Our target is the small ribosomal subunit protein bS6 from Verrucomicrobiota, and our binder is a nanobody. Every structure and binding effect we will see comes from computation, not experiment.

Here is the target: MNKKYQTTFILDTRGYNEPVETLVEKLKGVIESAGCQIEACENLGQKTFARATDRNFPAGIYVKFDYEGPANSASIIREKLRLDRTVDRFIVIAK

And here is the starting design: QVQLQESGGGLVQAGGSLRLSCAASGGTDGILIMGWFRQAPGKEREFVAASDWRGGSTYYADSVRGRFTISRDNAKNTVYLEMNSLKPEDTAVYYCAARGLRRLGGGYVLPRLFWGQGTQVTVSS

In silico complex, binder last:
């Protein structure tokens, strides 16, 4: 039984030499490979972090996806992205 | 606040060896994965090697497999990178990186990536 999820990625584009849309397409591929169907994607743009201590990373790009997929999709997405330096973090909210 | 401190960089001739160390401090009770990236001038930061903190699994970029070895000392929150058979192409700033666990506040599925300051490795021909 599939459920609906909202996932927000915070991307680290420092030293990334291609358009951000390339990263967004990679994220779409990862979500789809986890057995998900994407319903919406929103690039929320760059946002400054309130935290004081992360040297040379004061802001990240936020991209939000709405999708439907299996209950284990978040775990699959995590495993595919945990070594990807362009993804700083992500959070999943079930709808 | 997690802090990562690298050491062990330097100048070495091609074919030589270096050992990098990275120690984590401050809020480190929950490291998920720790490892190394590198960045040559004008290039993107690329993955080198990583070690799962609780499992025995290690991961390597194809370009370093068989030449580099990652190991860890969990008691010291430290990861090591033994770099052998070094080539001029290995010249880069090497950054330690780690992901910690965060269980509060709605729970990040992929927790934040922390970075060290970098250590220069230069391999001369």
């Amino acid at each position: 039984m599939n459920k609906k999820y909202q996932t927000t990625f915070i991307l680290d584009t420092r030293g990334y030499n291609e358009p951000v849309e390339t990263l967004v397409e990679k994220l779409k591929g990862v979500i789809e490979s986890a057995g998900c169907q994407i319903e919406a994607c929103e690039n929320l743009g760059q946002k400054t972090f309130a935290r004081a201590t992360d040297r040379n990373f004061p802001a990240g790009i936020y991209v939000k996806f709405d999708y439907e997929g299996p209950a284990n999709s978040a775990s699959i997405i995590r495993e595919k992205l945990r070594l990807d330096r362009t993804v700083d973090r992500f959070i999943v909210i079930a709808k | 606040q997690v802090q990562l401190q690298e050491s062990g960089g330097g100048l070495v001739q091609a074919g030589g060896s270096l050992r990098l160390s990275c120690a984590a401090s401050g809020g480190t009770d929950g490291i998920l994965i720790m490892g190394w990236f590198r960045q040559a001038p004008g290039k993107e930061r690329e993955f080198v090697a990583a070690s799962d903190w609780r499992g025995g699994s290690t991961y390597y970029a194809d370009s370093v497999r068989g030449r580099f070895t990652i190991s860890r000392d969990n008691a010291k929150n430290t990861v090591y990178l033994e770099m052998n058979s070094l080539k001029p192409e290995d010249t880069a700033v090497y950054y330690c990186a780690a992901r910690g666990l965060r269980r509060l506040g709605g729970g990040y599925v992929l927790p934040r990536l922390f970075w060290g300051q970098g250590t220069q490795v230069t391999v001369s021909s």

We number sequentially along each chain, without an antibody scheme. The nanobody lays its CDR3 loop along a target strand: Val109 and Leu110 form backbone hydrogen bonds with the target's Phe90, and Leu113 with its Asp88. Beside that strand, a target helix carries Arg78 and Arg82, then runs into a loop carrying Leu83 and Arg85. CDR1, CDR2 and the framework gather around this corner.

Each trial mutates the best binder so far, which we call the parent.

## Trial 1

We begin with I33F and R112V. Ile33, in CDR1, rests on the target's Arg82 and Leu83, while Arg112, in CDR3, lies against the target's Arg89 despite their like charges.

The pair is expected to weaken binding greatly. No reliable pose emerges, so we have no new contacts to inspect. Phenylalanine may crowd the corner, or valine may be too short to replace arginine's packing.

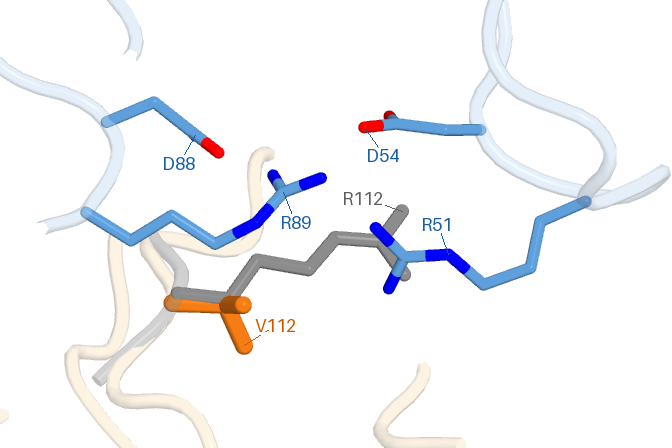
R112V, overlaid on the parent's pose near the target's Asp88 and Arg89, with the old side chain gray, the new one orange and target residues blue. Dashes in these pictures mark polar contacts in a single prediction; the text counts only contacts that most of the models share.

## Trial 2

Next come R99L, Y108L and R112K, all in CDR3. Arg99 hydrogen-bonds to the target's backbone at Arg82, Asp84, Val87 and Asp88. Tyr108 covers the target's Arg89, Phe90 and Ile91, and Arg112 also meets Arg89.

This variant is predicted to be strongly affinity-lowering, with no dependable placement. Leucine's side chain cannot donate hydrogen bonds, which makes R99L a natural suspect, though it does not act alone.

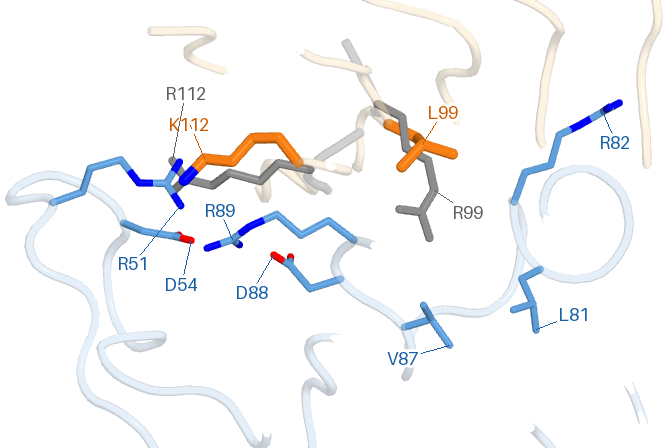
R99L and R112K, overlaid on the parent's pose near the target's Arg82, Val87 and Arg89.

## Trial 3

Now take Y59M, Y108H and L110V. Tyr59, in CDR2, hydrogen-bonds to the target's Arg82 and touches Leu83. Tyr108 lies on the strand, and Leu110 nestles among the target's Leu81, Arg82, Val87 and Phe90.

For binding to the target, the combination is predicted to be very harmful. The pose becomes uncertain, perhaps because methionine lacks the hydroxyl and valine has less reach between helix and strand.

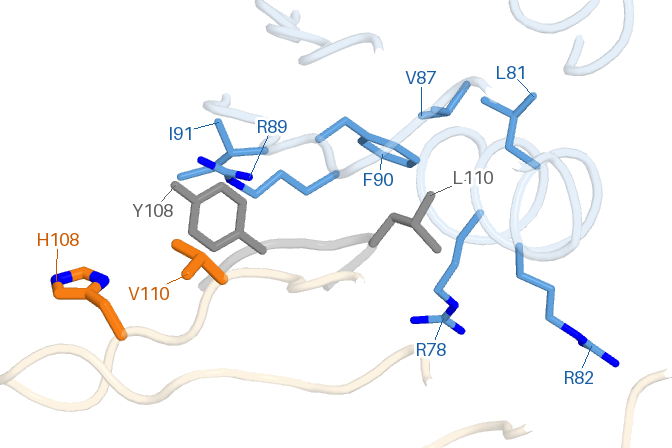
L110V and Y108H, overlaid on the parent's pose near the target's Leu81, Phe90 and Ile91.

## Trial 4

Here we have Y108L and R112K by themselves. Both original residues contact the target's Arg89, and Tyr108 extends to Phe90 and Ile91.

The variant's predicted engagement with the target fades sharply, again without a settled pose. So trial 2's loss did not require R99L. Lysine keeps the charge but lacks arginine's flat guanidinium group, which could matter, although we cannot separate the two mutations.

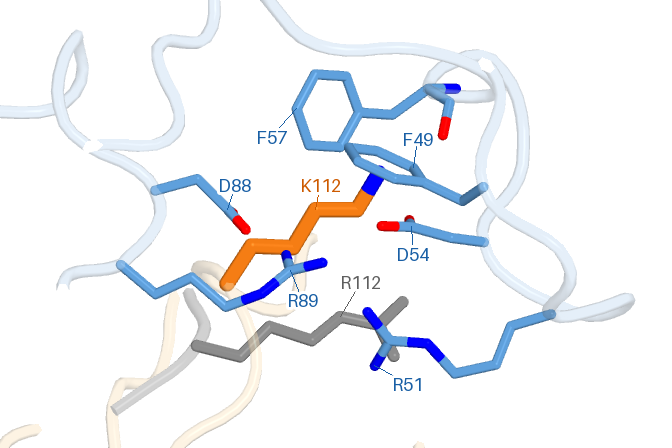
R112K, overlaid on the parent's pose near the target's Arg51, Asp54 and Arg89.

## Trial 5

This trial combines R99G, L110F and L113I. Arg99 grips the target's loop backbone, Leu110 sits between helix and strand, and Leu113 touches the target's Arg85 while pairing with Asp88.

We expect these mutations to weaken binding severely, and no convincing complex forms. Glycine removes the arginine's hydrogen bonds outright, and reshaping both leucines may add to the cost.

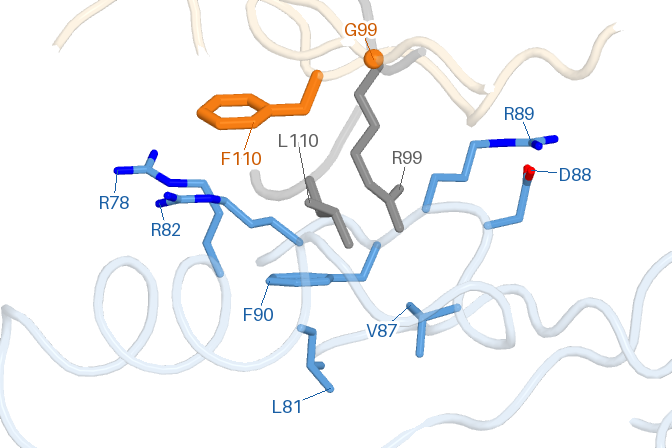
L110F and R99G, overlaid on the parent's pose near the target's Leu81, Arg82 and Phe90.

## Trial 6

Let's turn to CDR2, with A50I and D52R. Ala50 grazes the target's Leu83, and Asp52 forms a salt bridge with its Arg82.

The prediction marks this variant as heavily affinity-lowering, and its position is unresolved. Reversing the charge plausibly turns attraction into repulsion, while isoleucine adds bulk where there may be little room.

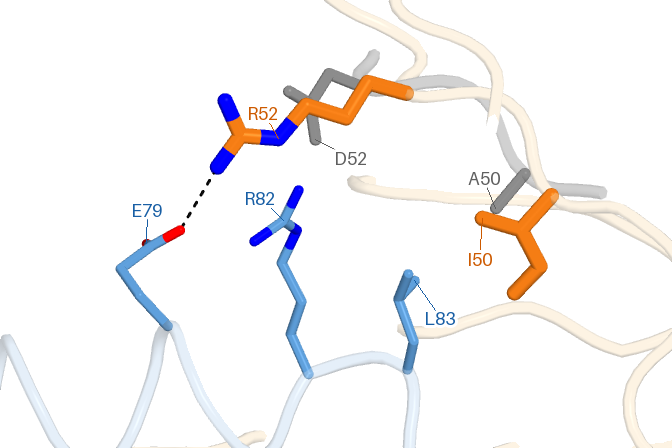
D52R and A50I beside the target's Glu79, Arg82 and Leu83.

## Trial 7

Back in CDR3, we try V109P and P111E. Val109 touches the target's Ala74, Arg78, Phe90 and Val92 and pairs with the Phe90 backbone. Pro111 only brushes the target's Asp88 and Arg89.

For binding, the pair is predicted to be beneficial, and it becomes the parent. Glu111 packs against the target's Arg78 and Phe90, forming a salt bridge with the first and a backbone hydrogen bond with the second. Pro109 makes only faint contact. Tyr108 moves to the target's Ile93, and Leu110 gains Arg89.

The loop seems to have slid along the strand. Proline has no backbone NH to donate, so moving it from 111 to 109 may favor this new pairing.

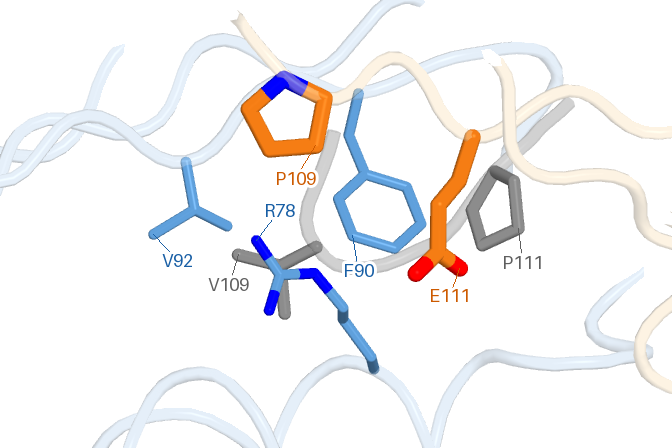
V109P and P111E by the target's Arg78, Phe90 and Val92, with the old binder overlaid on the new pose.

## Trial 8

On this parent we test D52W and R99D. Asp52 now barely reaches the target's Arg82, while Arg99 bonds to the backbone of its Leu81, Arg82, Asp84 and Val87.

Modelled engagement drops steeply, leaving no trustworthy pose. Backbone carbonyls need hydrogen-bond donors, and a short, negative aspartate is a poor substitute. Tryptophan's bulk may also interfere.

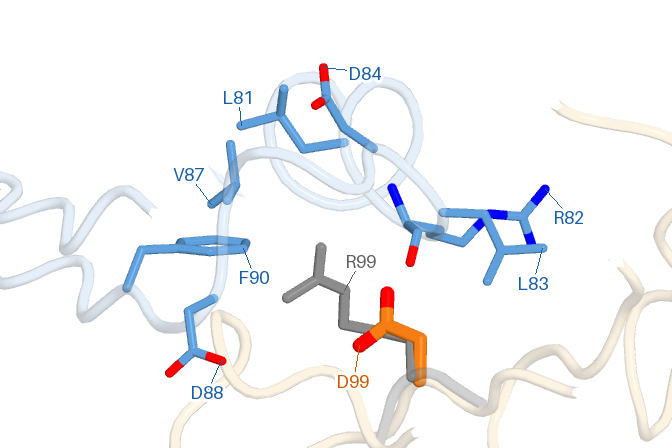
R99D, overlaid on the parent's pose near the target's Leu81, Arg82, Asp84 and Val87.

## Trial 9

Consider R99L, Y108P and E111P. Arg99 holds the target's loop, Tyr108 touches its Ile93, and Glu111 engages its Arg78 and Phe90.

The set is expected to weaken binding greatly, and the nanobody finds no clear position. It probably gives up two anchors together: the arginine's hydrogen bonds and the backbone NH at 111.

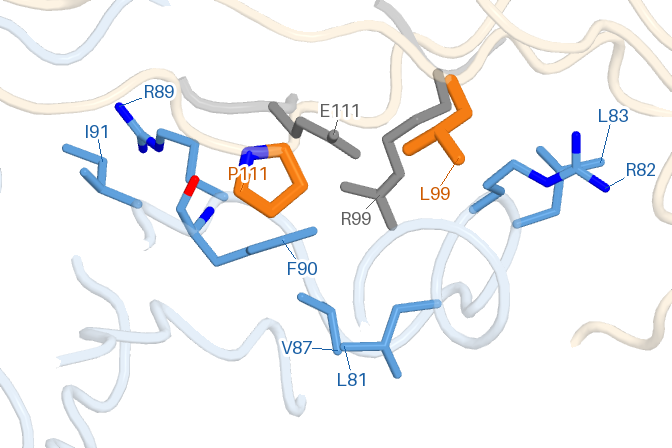
R99L and E111P, overlaid on the parent's pose near the target's Arg82, Val87 and Phe90.

## Trial 10

Next are I33L and R112K. Ile33 contacts the target's Arg82 and Leu83. Arg112 lies along the target's Arg89 and, in this parent, hydrogen-bonds to its Thr53.

The variant is predicted to be strongly affinity-lowering, with no secure pose. Both mutations are conservative, so exact shape may matter at one or both sites. R112K also recurs from earlier losses, though always with company.

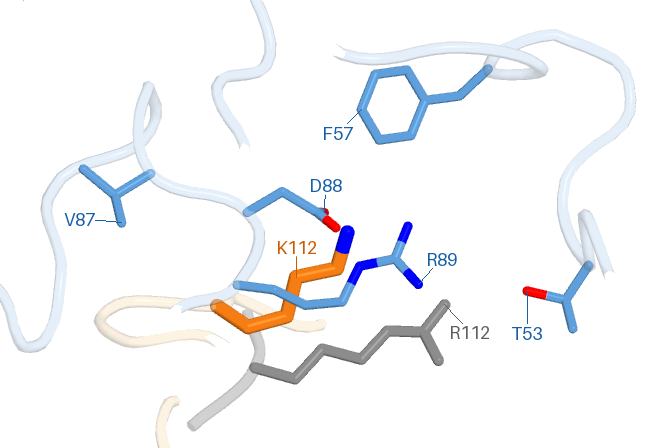
R112K, overlaid on the parent's pose near the target's Thr53 and Arg89.

## Trial 11

Now we combine R99L, P109V and R112K. Arg99 binds the target's loop backbone, Pro109 skims its Arg78 and strand, and Arg112 meets its Thr53 and Arg89.

For binding, this is predicted to be highly damaging, and the placement is unreliable. Losing both arginines seems the likeliest cause, so we learn little about the valine.

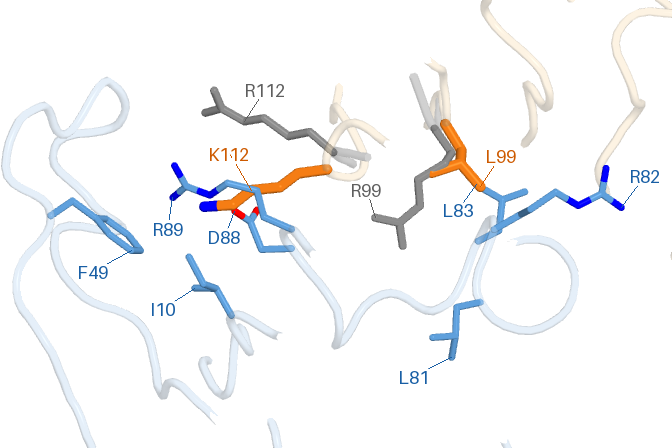
R99L and R112K, overlaid on the parent's pose near the target's Leu81, Arg82 and Arg89.

## Trial 12

Here the mutations are R99S and L104K. Arg99 reaches several target backbone groups, whereas Leu104, also in CDR3, hardly touches the target's Ile91.

Engagement is computed to fall a long way, with no well-defined complex. Serine can donate a hydrogen bond but probably cannot span the loop. The added lysine may also be unwelcome near so many target arginines.

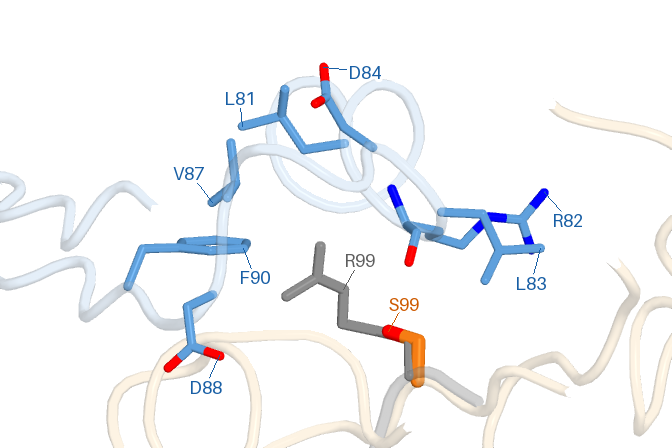
R99S, overlaid on the parent's pose near the target's Arg82, Asp84 and Val87.

## Trial 13

We move to A97F, L104I and L110F in CDR3. Ala97 and Leu104 lightly touch the target's Leu83 and Ile91, respectively, and Leu110 now lies on its Arg89 and Ile91.

These are expected to leave binding about as it is, so the parent stays. Phe110 keeps the leucine's partners, and Ile104 has no lasting contact. Phe97 packs against the target's Leu83, but the binder's Ile33 loses that contact, so we may simply be trading one for another.

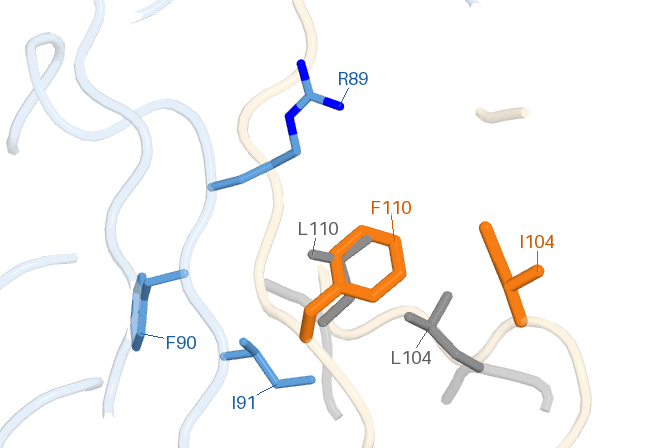
L110F and L104I by the target's Arg89, Phe90 and Ile91.

## Trial 14

Take G35L, Y108W and R112P. Gly35, in CDR1, just reaches the target's Leu83. Tyr108 rests on the target's Ile93, and Arg112 contacts its Thr53 and Arg89.

This variant is modelled as severely affinity-lowering, without a credible pose. Proline could distort the paired stretch of CDR3, and either larger side chain could cause crowding.

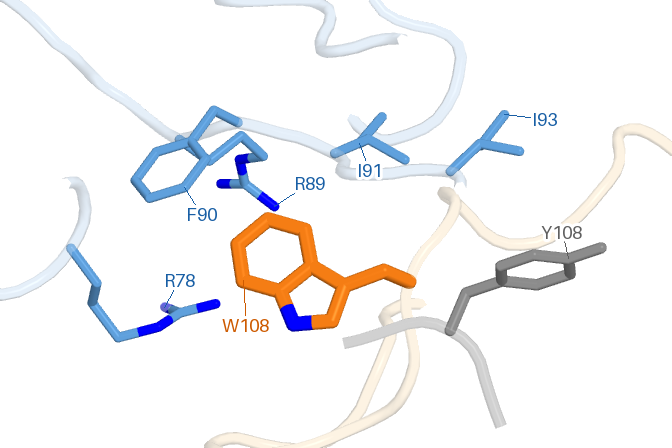
Y108W near the target's Phe90, Ile91 and Ile93.

## Trial 15

In CDR2 we try D52I and Y59G. In this parent, Asp52 only grazes the target's Arg82, and Tyr59 has no consistent target contact.

For binding, the pair is predicted to be very harmful, and the pose is indeterminate. The parent's contacts do not explain this. Perhaps these residues support CDR2's shape, or the negative charge helps from a distance.

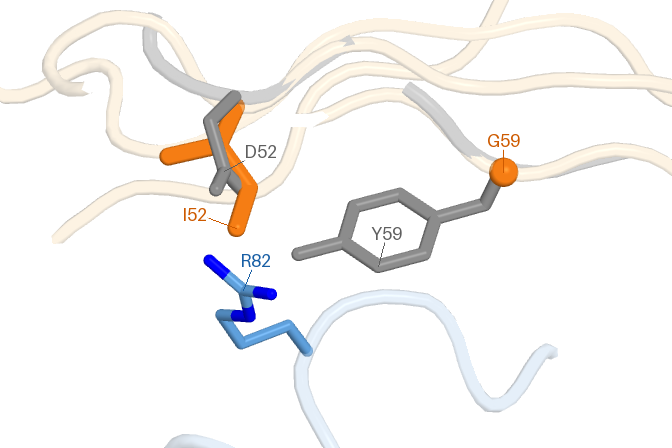
D52I and Y59G, overlaid on the parent's pose near the target's Arg82.

## Trial 16

Now come Y108L and E111L. Tyr108 touches the target's Ile93. Glu111 has its salt bridge to the target's Arg78, plus packing and backbone pairing with Phe90.

Predicted engagement intensifies, and we carry both mutations forward. Leu108 still touches Ile93. Leu111 loses the salt bridge but keeps the packing and backbone bond, suggesting that these matter more than charge. The contacts do not show where the gain arises. Notice that Y108L also appeared in trial 4, with a different partner and parent.

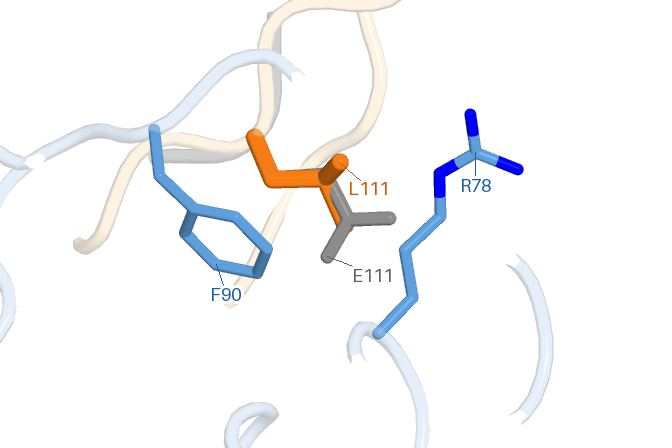
E111L against the target's Arg78 and Phe90.

## Trial 17

Our mutations here are R102Y, P109V and L111D. Arg102, in CDR3, has no stable target contact. Pro109 touches the target's Arg78, and Leu111 packs there too while pairing with Phe90.

The combination is expected to improve binding, and we keep it. Val109 forms a backbone hydrogen bond with the target's Val92, and Asp111 preserves the leucine's contacts. The binder's Leu101 gains the target's Arg78 and Leu108 gains Ile91, while Arg99 and Arg112 give up some hydrogen bonds. Tyr102 makes no steady contact.

Restoring a backbone NH at 109 plausibly extends the strand pairing, and a less positive loop may suit this arginine-rich surface. No mutation can take sole credit.

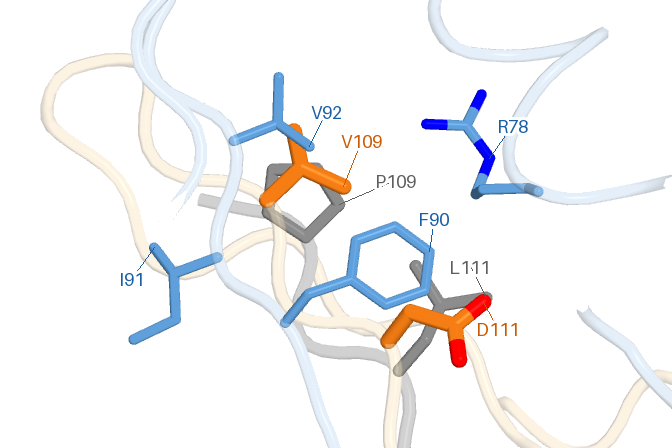
L111D and P109V along the target's Arg78, Phe90, Ile91 and Val92.

## What the target wants

That last variant is our best overall, with a confidently modelled interface and far better predicted binding than the start. Its net mutations are R102Y, Y108L and P111D.

Here is its sequence: QVQLQESGGGLVQAGGSLRLSCAASGGTDGILIMGWFRQAPGKEREFVAASDWRGGSTYYADSVRGRFTISRDNAKNTVYLEMNSLKPEDTAVYYCAARGLYRLGGGLVLDRLFWGQGTQVTVSS

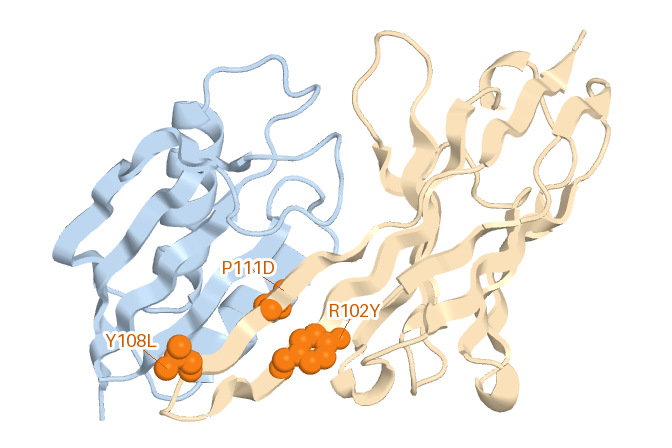
The final complex, with the target pale blue, the binder pale orange and side chains that differ from the start as orange spheres.

The predictions favor a CDR3 that pairs with the target's strand, with binder positions 109, 111 and 113 bonding to Val92, Phe90 and Asp88. At 111, glutamate, leucine and aspartate all serve, so an available backbone NH seems more important than charge. Hydrophobic side chains at 108 and 110 cover the target's Ile91 and Ile93, with leucine at 108 and either leucine or phenylalanine at 110.

Around the corner, they favor the binder's Arg99 donating hydrogen bonds to the target's loop backbone, and Asp52 and Tyr59 meeting the target's Arg82. The binder's Ile33 and Phe47 cover Leu83, while its Phe37, Trp115 and negatively charged Glu44 surround the target's Arg85.

What should we avoid? The predictions disfavor proline at 111, and every variant replacing the binder's Ile33, Asp52, Tyr59, Arg99 or Arg112 fared much worse. None of those mutations was isolated, so these are cautions. Still, Arg112 reminds us that neighboring like charges are not, by themselves, a reason to mutate.